The target was the prevent-host-death protein from Streptomyces.

Target sequence: MPISLRAAALRTALERAADEPARLLATPHGIRVYVTAPTDPAAWGRTIAALNSADGWGSTDSSGRTEVWAQIDDEVNP

Starting antibody Fv, with its heavy and light chains each numbered sequentially: VH: QVQLVQSGAEVKKPGSSVKVSCKASGGSFSKTILNISWVRQAPGQGLEWMGGIIIISDYTNYAQKFQGRVTITADESTSTAYMELSSLRSEDTAVYYCARGPSFDYLDVWGQGTTVTVSS VL: DIQMTQSPSSVSTSVGDRVTITCRASQDRPLLYAWYQQKPGKAPKLLIYDIDTLHSGVPSRFSGSGSGTDFTLTISTLQPEDFATYYCQQYRNMRVTFGGGTKVDIK

Folding the sequences together gives this model.
Amino acid sequence: MPISLRAAALRTALERAADEPARLLATPHGIRVYVTAPTDPAAWGRTIAALNSADGWGSTDSSGRTEVWAQIDDEVNP
Amino acid sequence: QVQLVQSGAEVKKPGSSVKVSCKASGGSFSKTILNISWVRQAPGQGLEWMGGIIIISDYTNYAQKFQGRVTITADESTSTAYMELSSLRSEDTAVYYCARGPSFDYLDVWGQGTTVTVSS
Amino acid sequence: DIQMTQSPSSVSTSVGDRVTITCRASQDRPLLYAWYQQKPGKAPKLLIYDIDTLHSGVPSRFSGSGSGTDFTLTISTLQPEDFATYYCQQYRNMRVTFGGGTKVDIK
């Protein structure tokens, strides 16, 4: 399924900021983009800036490593 | 098992500042996402989030109400976070908690609380 | 900041009753949510995170649900130790907001 230009731009921005490959997850409300949390303070600064461009962001440790994620919400038709 | 231990109770005059410490023990700060939040509770009132910090990056975010009066810092080498609240008023009388989670979205370990009383 | 409206503010109830507590976020998109229990003189205790995931050691009589802006904590069969104040919490972008709290008292 193609992703929006905004989600593609977010993926690129997060990969560049964190210097880590991103993974995408489709959710009922949009696309989440995950990267491994950076371990360097400067990379964290860039990563937070990219995360703040999204509709929402957070973190998870469910994969056994710390990841941060950002979500681009879809508009759901009535 | 991580525990958060806070500094002791304080009595302050209006217009002064208070700095509360929160030391992690039984574990260490995470390298990547250790975040500490500060939450206060006035007598008989609900919980109020003040702000938080990502320790490794010193990135902070503050509730709009406290922007300009609160400063949250951390010292990774001592596993201690600090919250400083300036220009104290009587309505700042509260118990101040530090809390953390393994991610940003919930707080699973809470400190014991630090009572700050602001009176003339 | 996102506002959280929690209701009811208090409930008088009896052991064995079903208790339902509701929170509404001011934003109409899904957020990450948690629920906390607090007893007098104690720090809050995490009950539920990620809407419906029970924290370790929390009895199964507690459950969470919700979607959009409306989120619910349910205590299916109230026990004596469940008389406490309950808070919802939302998270978005490293910003946290608590609901106003619900005091669950003995009738």

None of these binders was made or assayed, so every structure and every effect on binding is a prediction.

## Variant 1: heavy S57T

Replacing Ser57 with threonine in heavy CDR-H2 decreased predicted affinity. The serine had rested against Trp44, on a helix of the target. Threonine adds a methyl group close to the backbone and may have been too bulky there, but the variant could not be placed reliably on the target, so that explanation is tentative. The starting design remained the baseline.

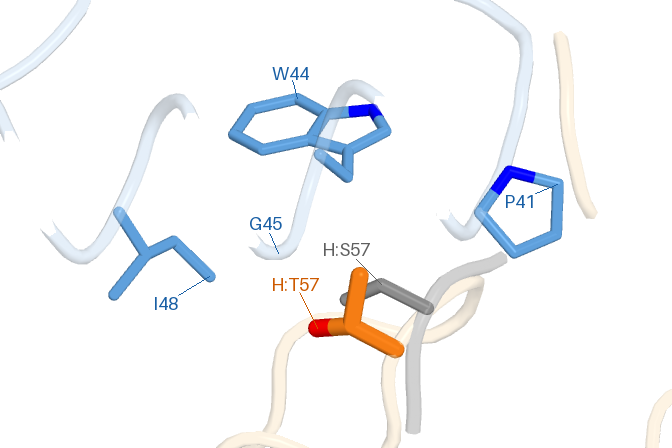
Heavy S57T near target Pro41, Trp44 and Ile48, with the old side chain in gray, the new one in orange and the target's residues in blue. These views use one predicted model apiece and draw its polar contacts as dashes; only those that persist from model to model count as bonds in the text.

## Variant 2: light P30L

With P30L in light CDR-L1, predicted affinity was essentially unchanged. Pro30 had made no consistent contact, whereas leucine reached Gly56, Trp69 and Gln71 on the target's strands. Heavy Phe104 also picked up target Trp44. These additions brought no net benefit, for reasons the contacts do not reveal, and proline stayed.

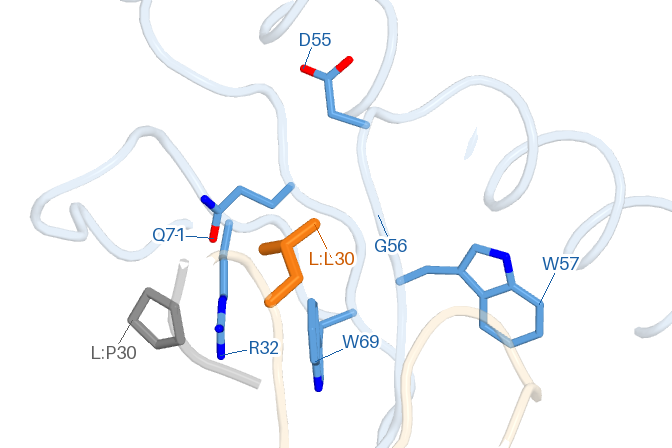
Light P30L near target Gly56, Trp69 and Gln71, with the old binder superimposed on the new pose.

## Variant 3: heavy S103T

The S103T replacement in heavy CDR-H3 left predicted affinity about where it was. Serine had lain against target Ser59 and Thr60, and threonine preserved that arrangement while extending to Asp61. The site apparently had room for an extra methyl group but little use for it. The baseline kept its serine.

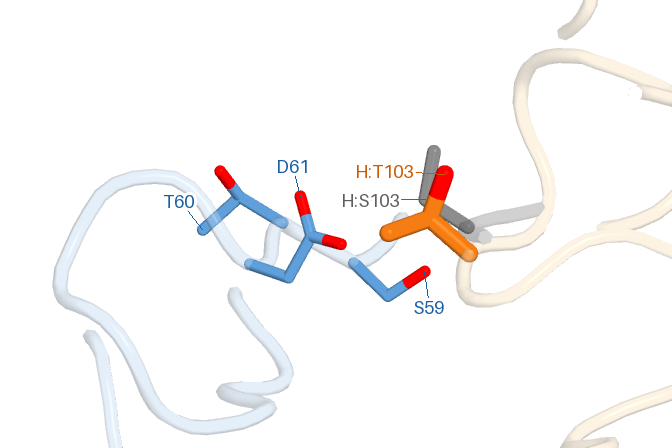
Heavy S103T beside target Ser59, Thr60 and Asp61.

## Variant 4: heavy I54W

Predicted affinity decreased sharply when Ile54 in heavy CDR-H2 became tryptophan. Isoleucine had supplied a compact hydrophobic surface against target Trp44. A much larger, rigid indole plausibly crowded that spot, although no dependable binding geometry emerged to confirm this. The replacement was discarded.

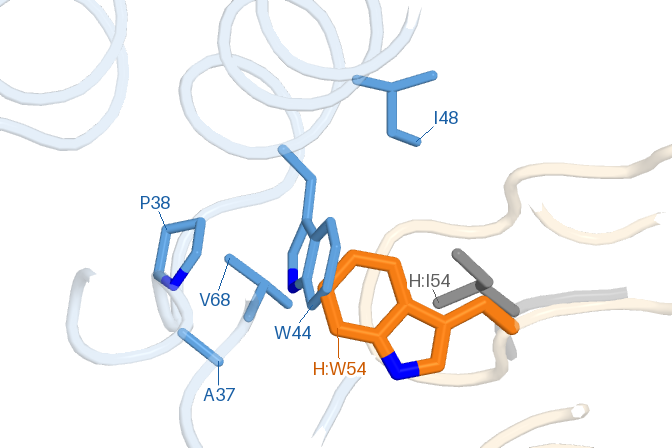
Heavy I54W near target Pro38, Trp44 and Ile48, with the variant superimposed on the earlier design's pose.

## Variant 5: light R29H

Histidine in place of Arg29 in light CDR-L1 made little difference to predicted affinity. Arginine had formed a salt bridge with target Asp73, while the shorter, mostly neutral histidine only grazed Asp55 and Asp73. The salt bridge may have been worth little, as often happens when charged groups must give up water in order to pair. Arginine was retained.

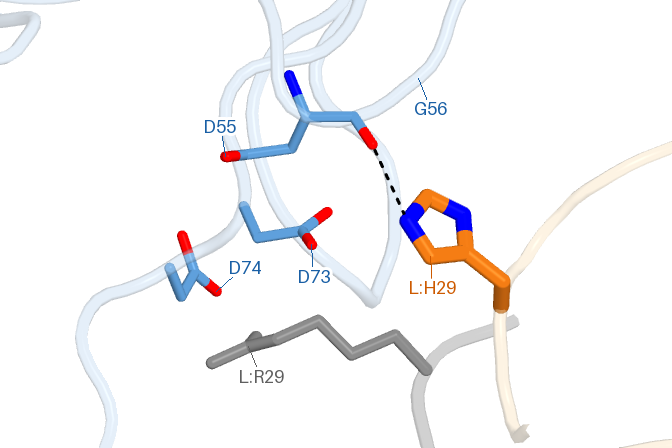
Light R29H near target Asp55 and Asp73.

## Variant 6: heavy I33Y

The I33Y variant in heavy CDR-H1 matched the baseline closely in predicted affinity. Neither isoleucine nor tyrosine engaged the target consistently, so the aromatic ring and its hydroxyl seem to have found no partner. The replacement was not carried forward.

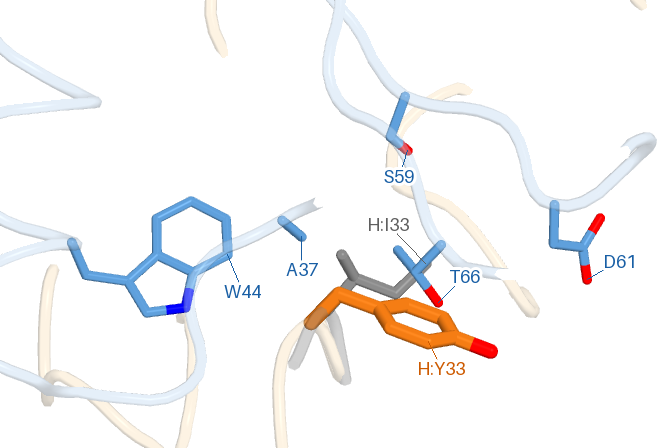
Heavy I33Y, with target Trp44, Ser59 and Asp61 among the residues shown.

## Variant 7: light M94I

Exchanging Met94 for isoleucine in light CDR-L3 decreased predicted affinity. Methionine had leaned on Trp57, in a target strand. Its flexible, sulfur-containing chain can mold itself to an aromatic ring, which the shorter, beta-branched isoleucine may have failed to do. The variant's placement was too uncertain to check this, and methionine stayed.

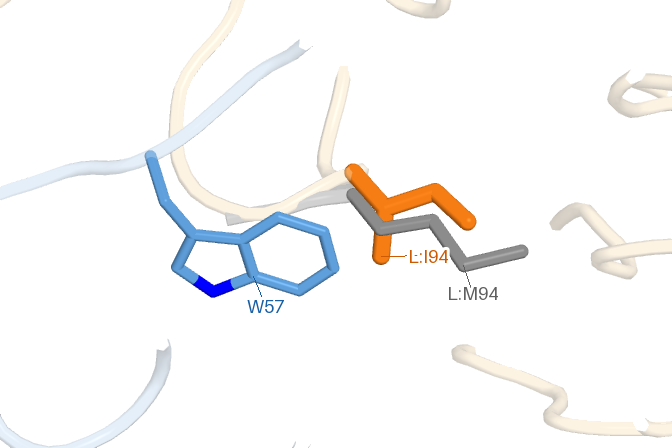
Light M94I next to target Trp57.

## Variant 8: heavy S57A

Predicted affinity increased with S57A in heavy CDR-H2. Alanine touched target Trp44 just as serine had, so the difference probably lay in the chemistry of that contact. Removing the hydroxyl left a small nonpolar group against the indole, with no polar atom to strip of water. This reading also fits threonine, which kept the hydroxyl and added bulk. The variant became the baseline.

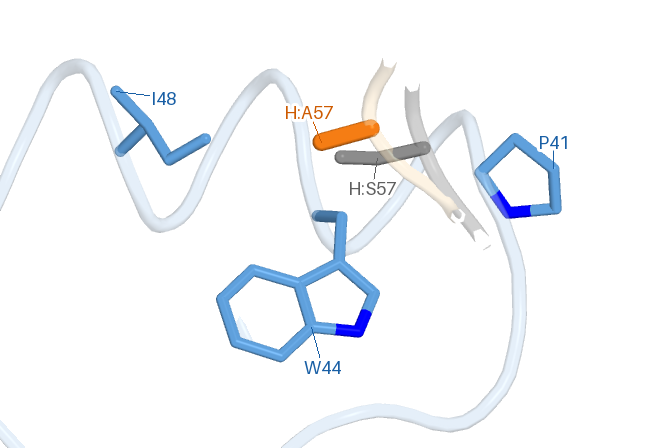
Heavy S57A near target Pro41, Trp44 and Ile48.

## Variant 9: heavy I56L

Changing Ile56 to leucine in heavy CDR-H2 had no appreciable effect on predicted affinity. Isoleucine had covered target Thr39, Pro41 and Trp44, where a loop runs into the helix. Leucine let go of Pro41 but held the others, suggesting that a medium-sized aliphatic group mattered more than its exact branching. The baseline kept isoleucine.

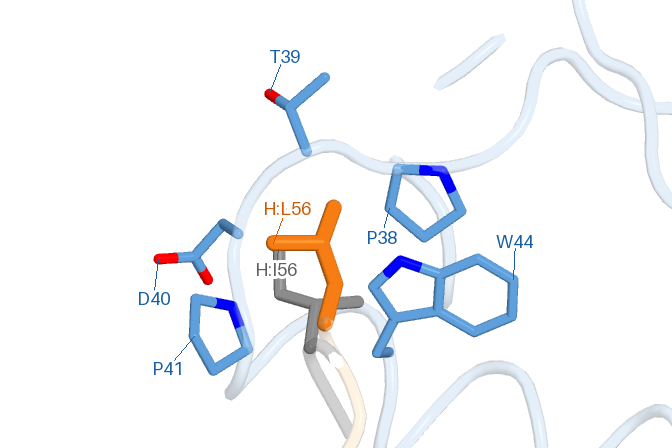
Heavy I56L beside target Thr39, Pro41 and Trp44.

## Variant 10: light L32E

The L32E replacement in light CDR-L1 increased predicted affinity. Leucine had made a hydrophobic contact with target Trp69, while glutamate instead formed a salt bridge with target Arg32. The likely gain came from giving this positive charge on the target's strands a partner that leucine could not provide. Light Glu32 joined heavy Ala57 in the baseline.

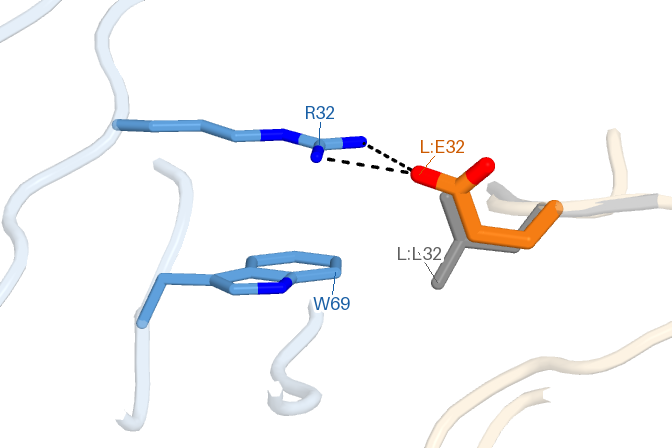
Light L32E with target Arg32 and Trp69.

## Variant 11: heavy F104I

Isoleucine at position 104 of heavy CDR-H3 decreased predicted affinity. Phenylalanine had spread across target Trp44, Trp57, Gly58 and Ser59, and its backbone had hydrogen-bonded to Ser59. Isoleucine preserved that bond and stayed against Trp57 and Gly58, but no longer packed against Trp44 or Ser59.

New contacts from light Pro30 to target Gln71 and from light Glu32 to target Trp69 did not compensate. The broad, flat ring appeared to fill this space better, and it was kept.

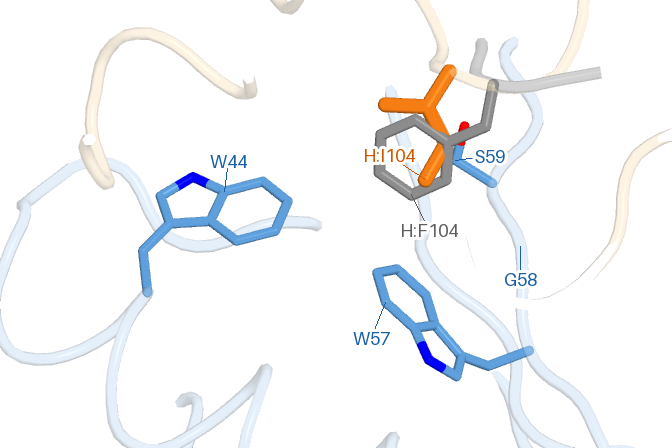
Heavy F104I among target Trp44, Trp57, Gly58 and Ser59.

## Variant 12: heavy D105E

Predicted affinity held roughly steady after D105E in heavy CDR-H3. Aspartate had only brushed target Ser59, whereas the longer glutamate hydrogen-bonded to the Ser59 backbone and to target Trp69. Meanwhile, heavy Tyr106 lost its hydrogen bond to target Asp61. The gains and the loss may have cancelled, and the baseline was unchanged.

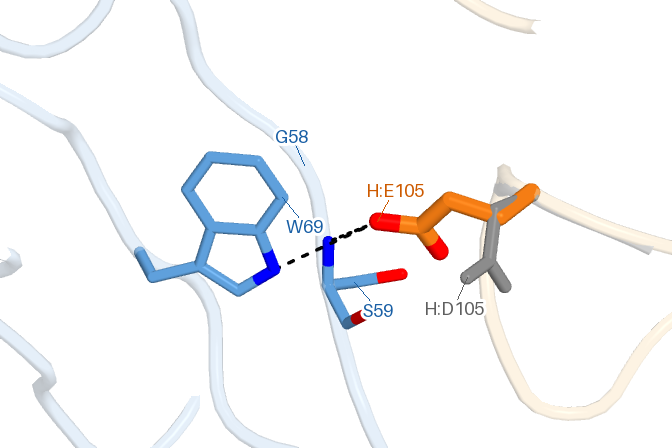
Heavy D105E near target Ser59 and Trp69.

## Variant 13: heavy Y59I

A large decrease in predicted affinity followed Y59I in heavy CDR-H2. Tyrosine had spanned target Ile48 on the helix and Trp57 on the strand, but isoleucine reached only Ile48. Light Glu32 gained contact with target Trp69, to no evident advantage. Bridging helix and strand probably required the length and ring surface of tyrosine, which stayed in the baseline.

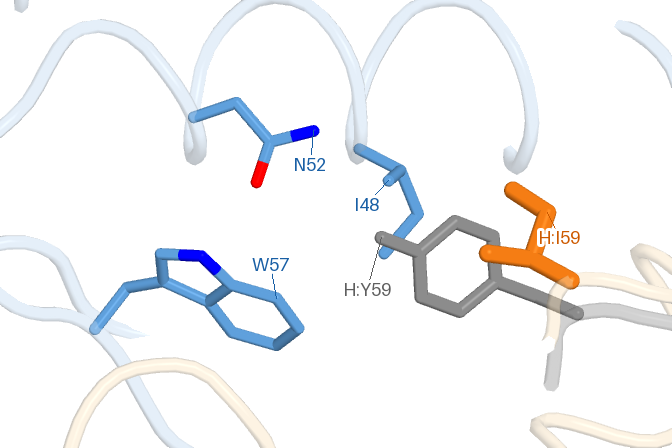
Heavy Y59I near target Ile48, Asn52 and Trp57.

## Variant 14: heavy A57P

When Ala57 in heavy CDR-H2 became proline, predicted affinity decreased steeply. Proline still touched target Trp44, but heavy Leu34 lost contact with that residue and heavy Ile56 with target Pro41. Proline restricts the backbone and lacks an amide hydrogen, so it may have reshaped the loop and displaced its neighbors. Being nonpolar was evidently not enough here, and alanine was retained.

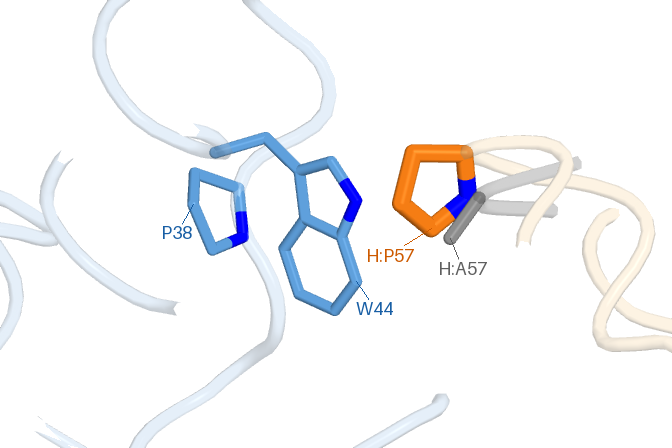
Heavy A57P near target Pro38 and Trp44, with the old binder superimposed on the new pose.

## Variant 15: light R92L

Leucine in place of Arg92 in light CDR-L3 increased predicted affinity. Arginine had hydrogen-bonded to the backbone of target Asp55, whereas leucine settled against Gly56, whose lack of a side chain leaves the strand open to close packing.

Light CDR-L1 also engaged more fully. Its Arg29 took over the bond to the target Asp55 backbone, its Asp28 hydrogen-bonded to target His29, and its Pro30 met target Gln71. The benefit could have come from the leucine's own packing, from these neighboring adjustments, or from both. This variant became the baseline.

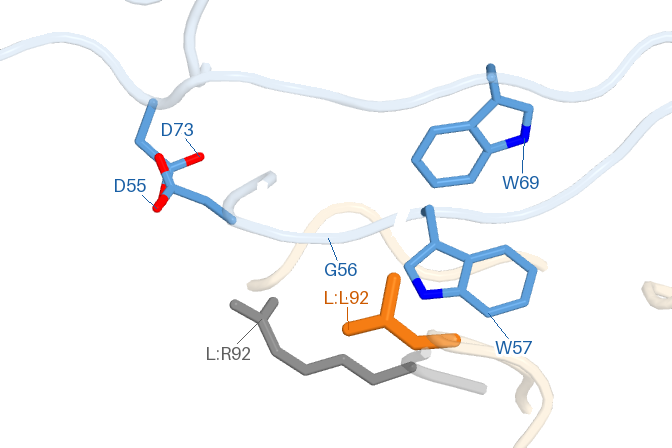
Light R92L near target Asp55, Gly56 and Trp57.

## Variant 16: heavy S103P

The S103P replacement in heavy CDR-H3 decreased predicted affinity substantially. Serine had contacted target Ser59 and Thr60, while proline kept Ser59 and traded Thr60 for Thr66. Heavy Phe104 gained target Val68, but heavy Pro102 lost its backbone hydrogen bond to target Thr66, and heavy Tyr106 no longer lay against target Asp61.

Since threonine had been tolerated, the likelier problem was backbone shape, with consecutive prolines stiffening the loop into a poorer fit. Serine stayed.

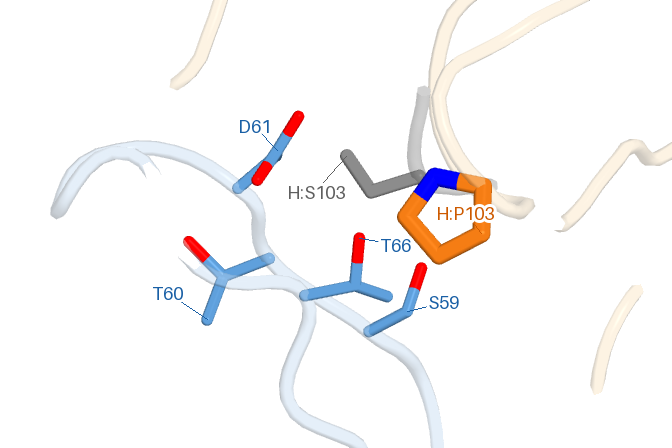
Heavy S103P beside target Ser59, Thr60, Asp61 and Thr66.

## Variant 17: heavy F104I

Tried again on the baseline that now carried light Leu92, heavy F104I decreased predicted affinity by a wide margin. Phenylalanine had lain against target Trp57 and Ser59. Isoleucine kept Trp57 and the backbone hydrogen bond to Ser59, but shifted its packing from Ser59 to Gly58.

Light Tyr91 gained a hydrogen bond to the target Trp57 backbone. However, heavy Ile56 parted from target Asp40, heavy Tyr106 stopped packing against target Asp61, and light Asp28 lost a hydrogen bond to target His29. Losses in both chains suggested that the ring helped seat the whole Fv, and phenylalanine was again kept.

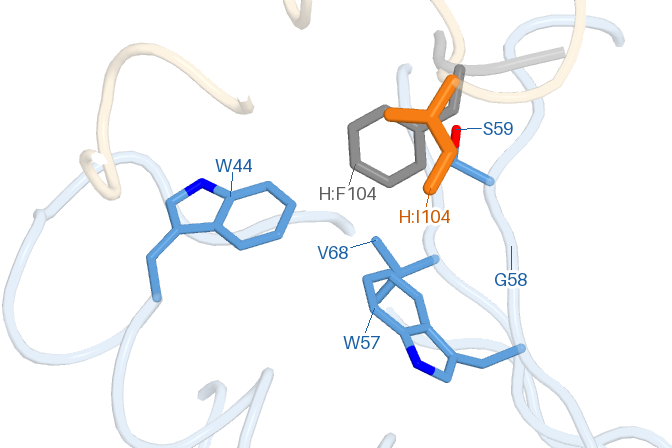
Heavy F104I near target Trp57, Gly58 and Ser59.

## Variant 18: heavy S30T

Predicted affinity barely moved with S30T in heavy CDR-H1. Neither serine nor threonine made lasting contact with the target, so a conservative replacement here presumably had little to act on. It was not adopted.

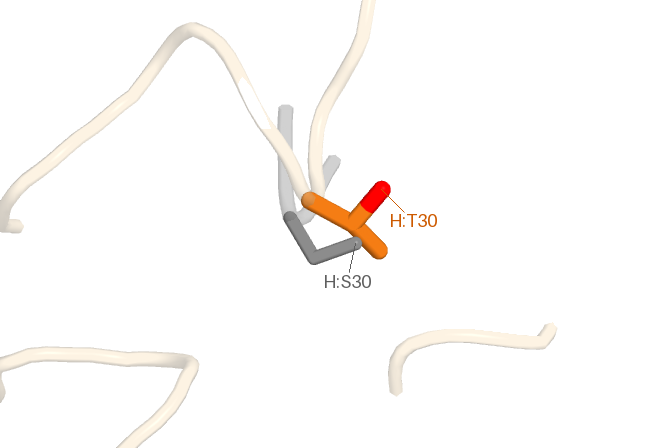
Heavy S30T, with no target residue close enough to be drawn.

## The final design and what the target favors

The best design overall was variant 15, carrying heavy S57A, light L32E and light R92L. Its predicted affinity was far higher than that of the starting design, although its interface was modelled with only moderate confidence.

Final sequence: VH: QVQLVQSGAEVKKPGSSVKVSCKASGGSFSKTILNISWVRQAPGQGLEWMGGIIIIADYTNYAQKFQGRVTITADESTSTAYMELSSLRSEDTAVYYCARGPSFDYLDVWGQGTTVTVSS VL: DIQMTQSPSSVSTSVGDRVTITCRASQDRPLEYAWYQQKPGKAPKLLIYDIDTLHSGVPSRFSGSGSGTDFTLTISTLQPEDFATYYCQQYLNMRVTFGGGTKVDIK

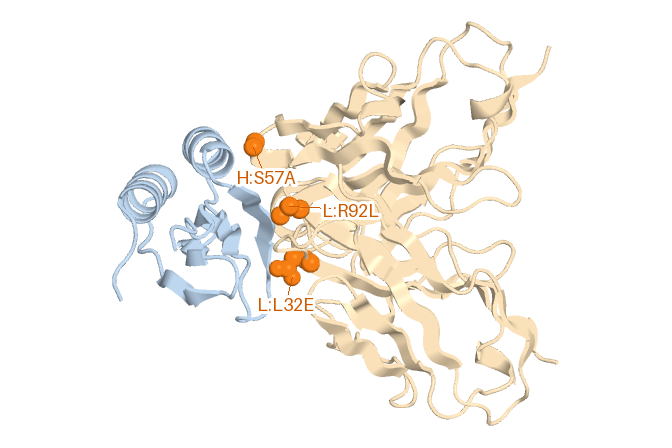
The whole final complex, with the target in pale blue, the binder in pale orange and the side chains that differ from the start as orange spheres.

Around target Trp44, the predictions favored a close-fitting nonpolar surface made of heavy Leu34, Ile54, Ile56 and Ala57. Heavy position 56 accepted either isoleucine or leucine, while 57 did best with a small side chain lacking a hydroxyl.

Along the target strand from Gly56 to Ser59, they favored aromatic rings at heavy 59 and 104, flexible methionine at light 94 and leucine at light 92. Light Asn93 and heavy Phe104 hydrogen-bonded to this strand through their backbones, light Tyr91 covered target Gly58, and a small polar residue suited heavy 103.

Among the charged positions, the predictions favored glutamate at light 32, opposite target Arg32, whereas the salt bridge from light Arg29 to target Asp73 appeared dispensable. Extra contacts from light 30 or heavy 105 offered no net gain, nor did the replacements at heavy 30 and 33.

The predictions argued against tryptophan at heavy 54, threonine at heavy 57, proline at heavy 57 or 103, and isoleucine in place of the side chains that met target Trp57 from heavy 59, heavy 104 and light 94.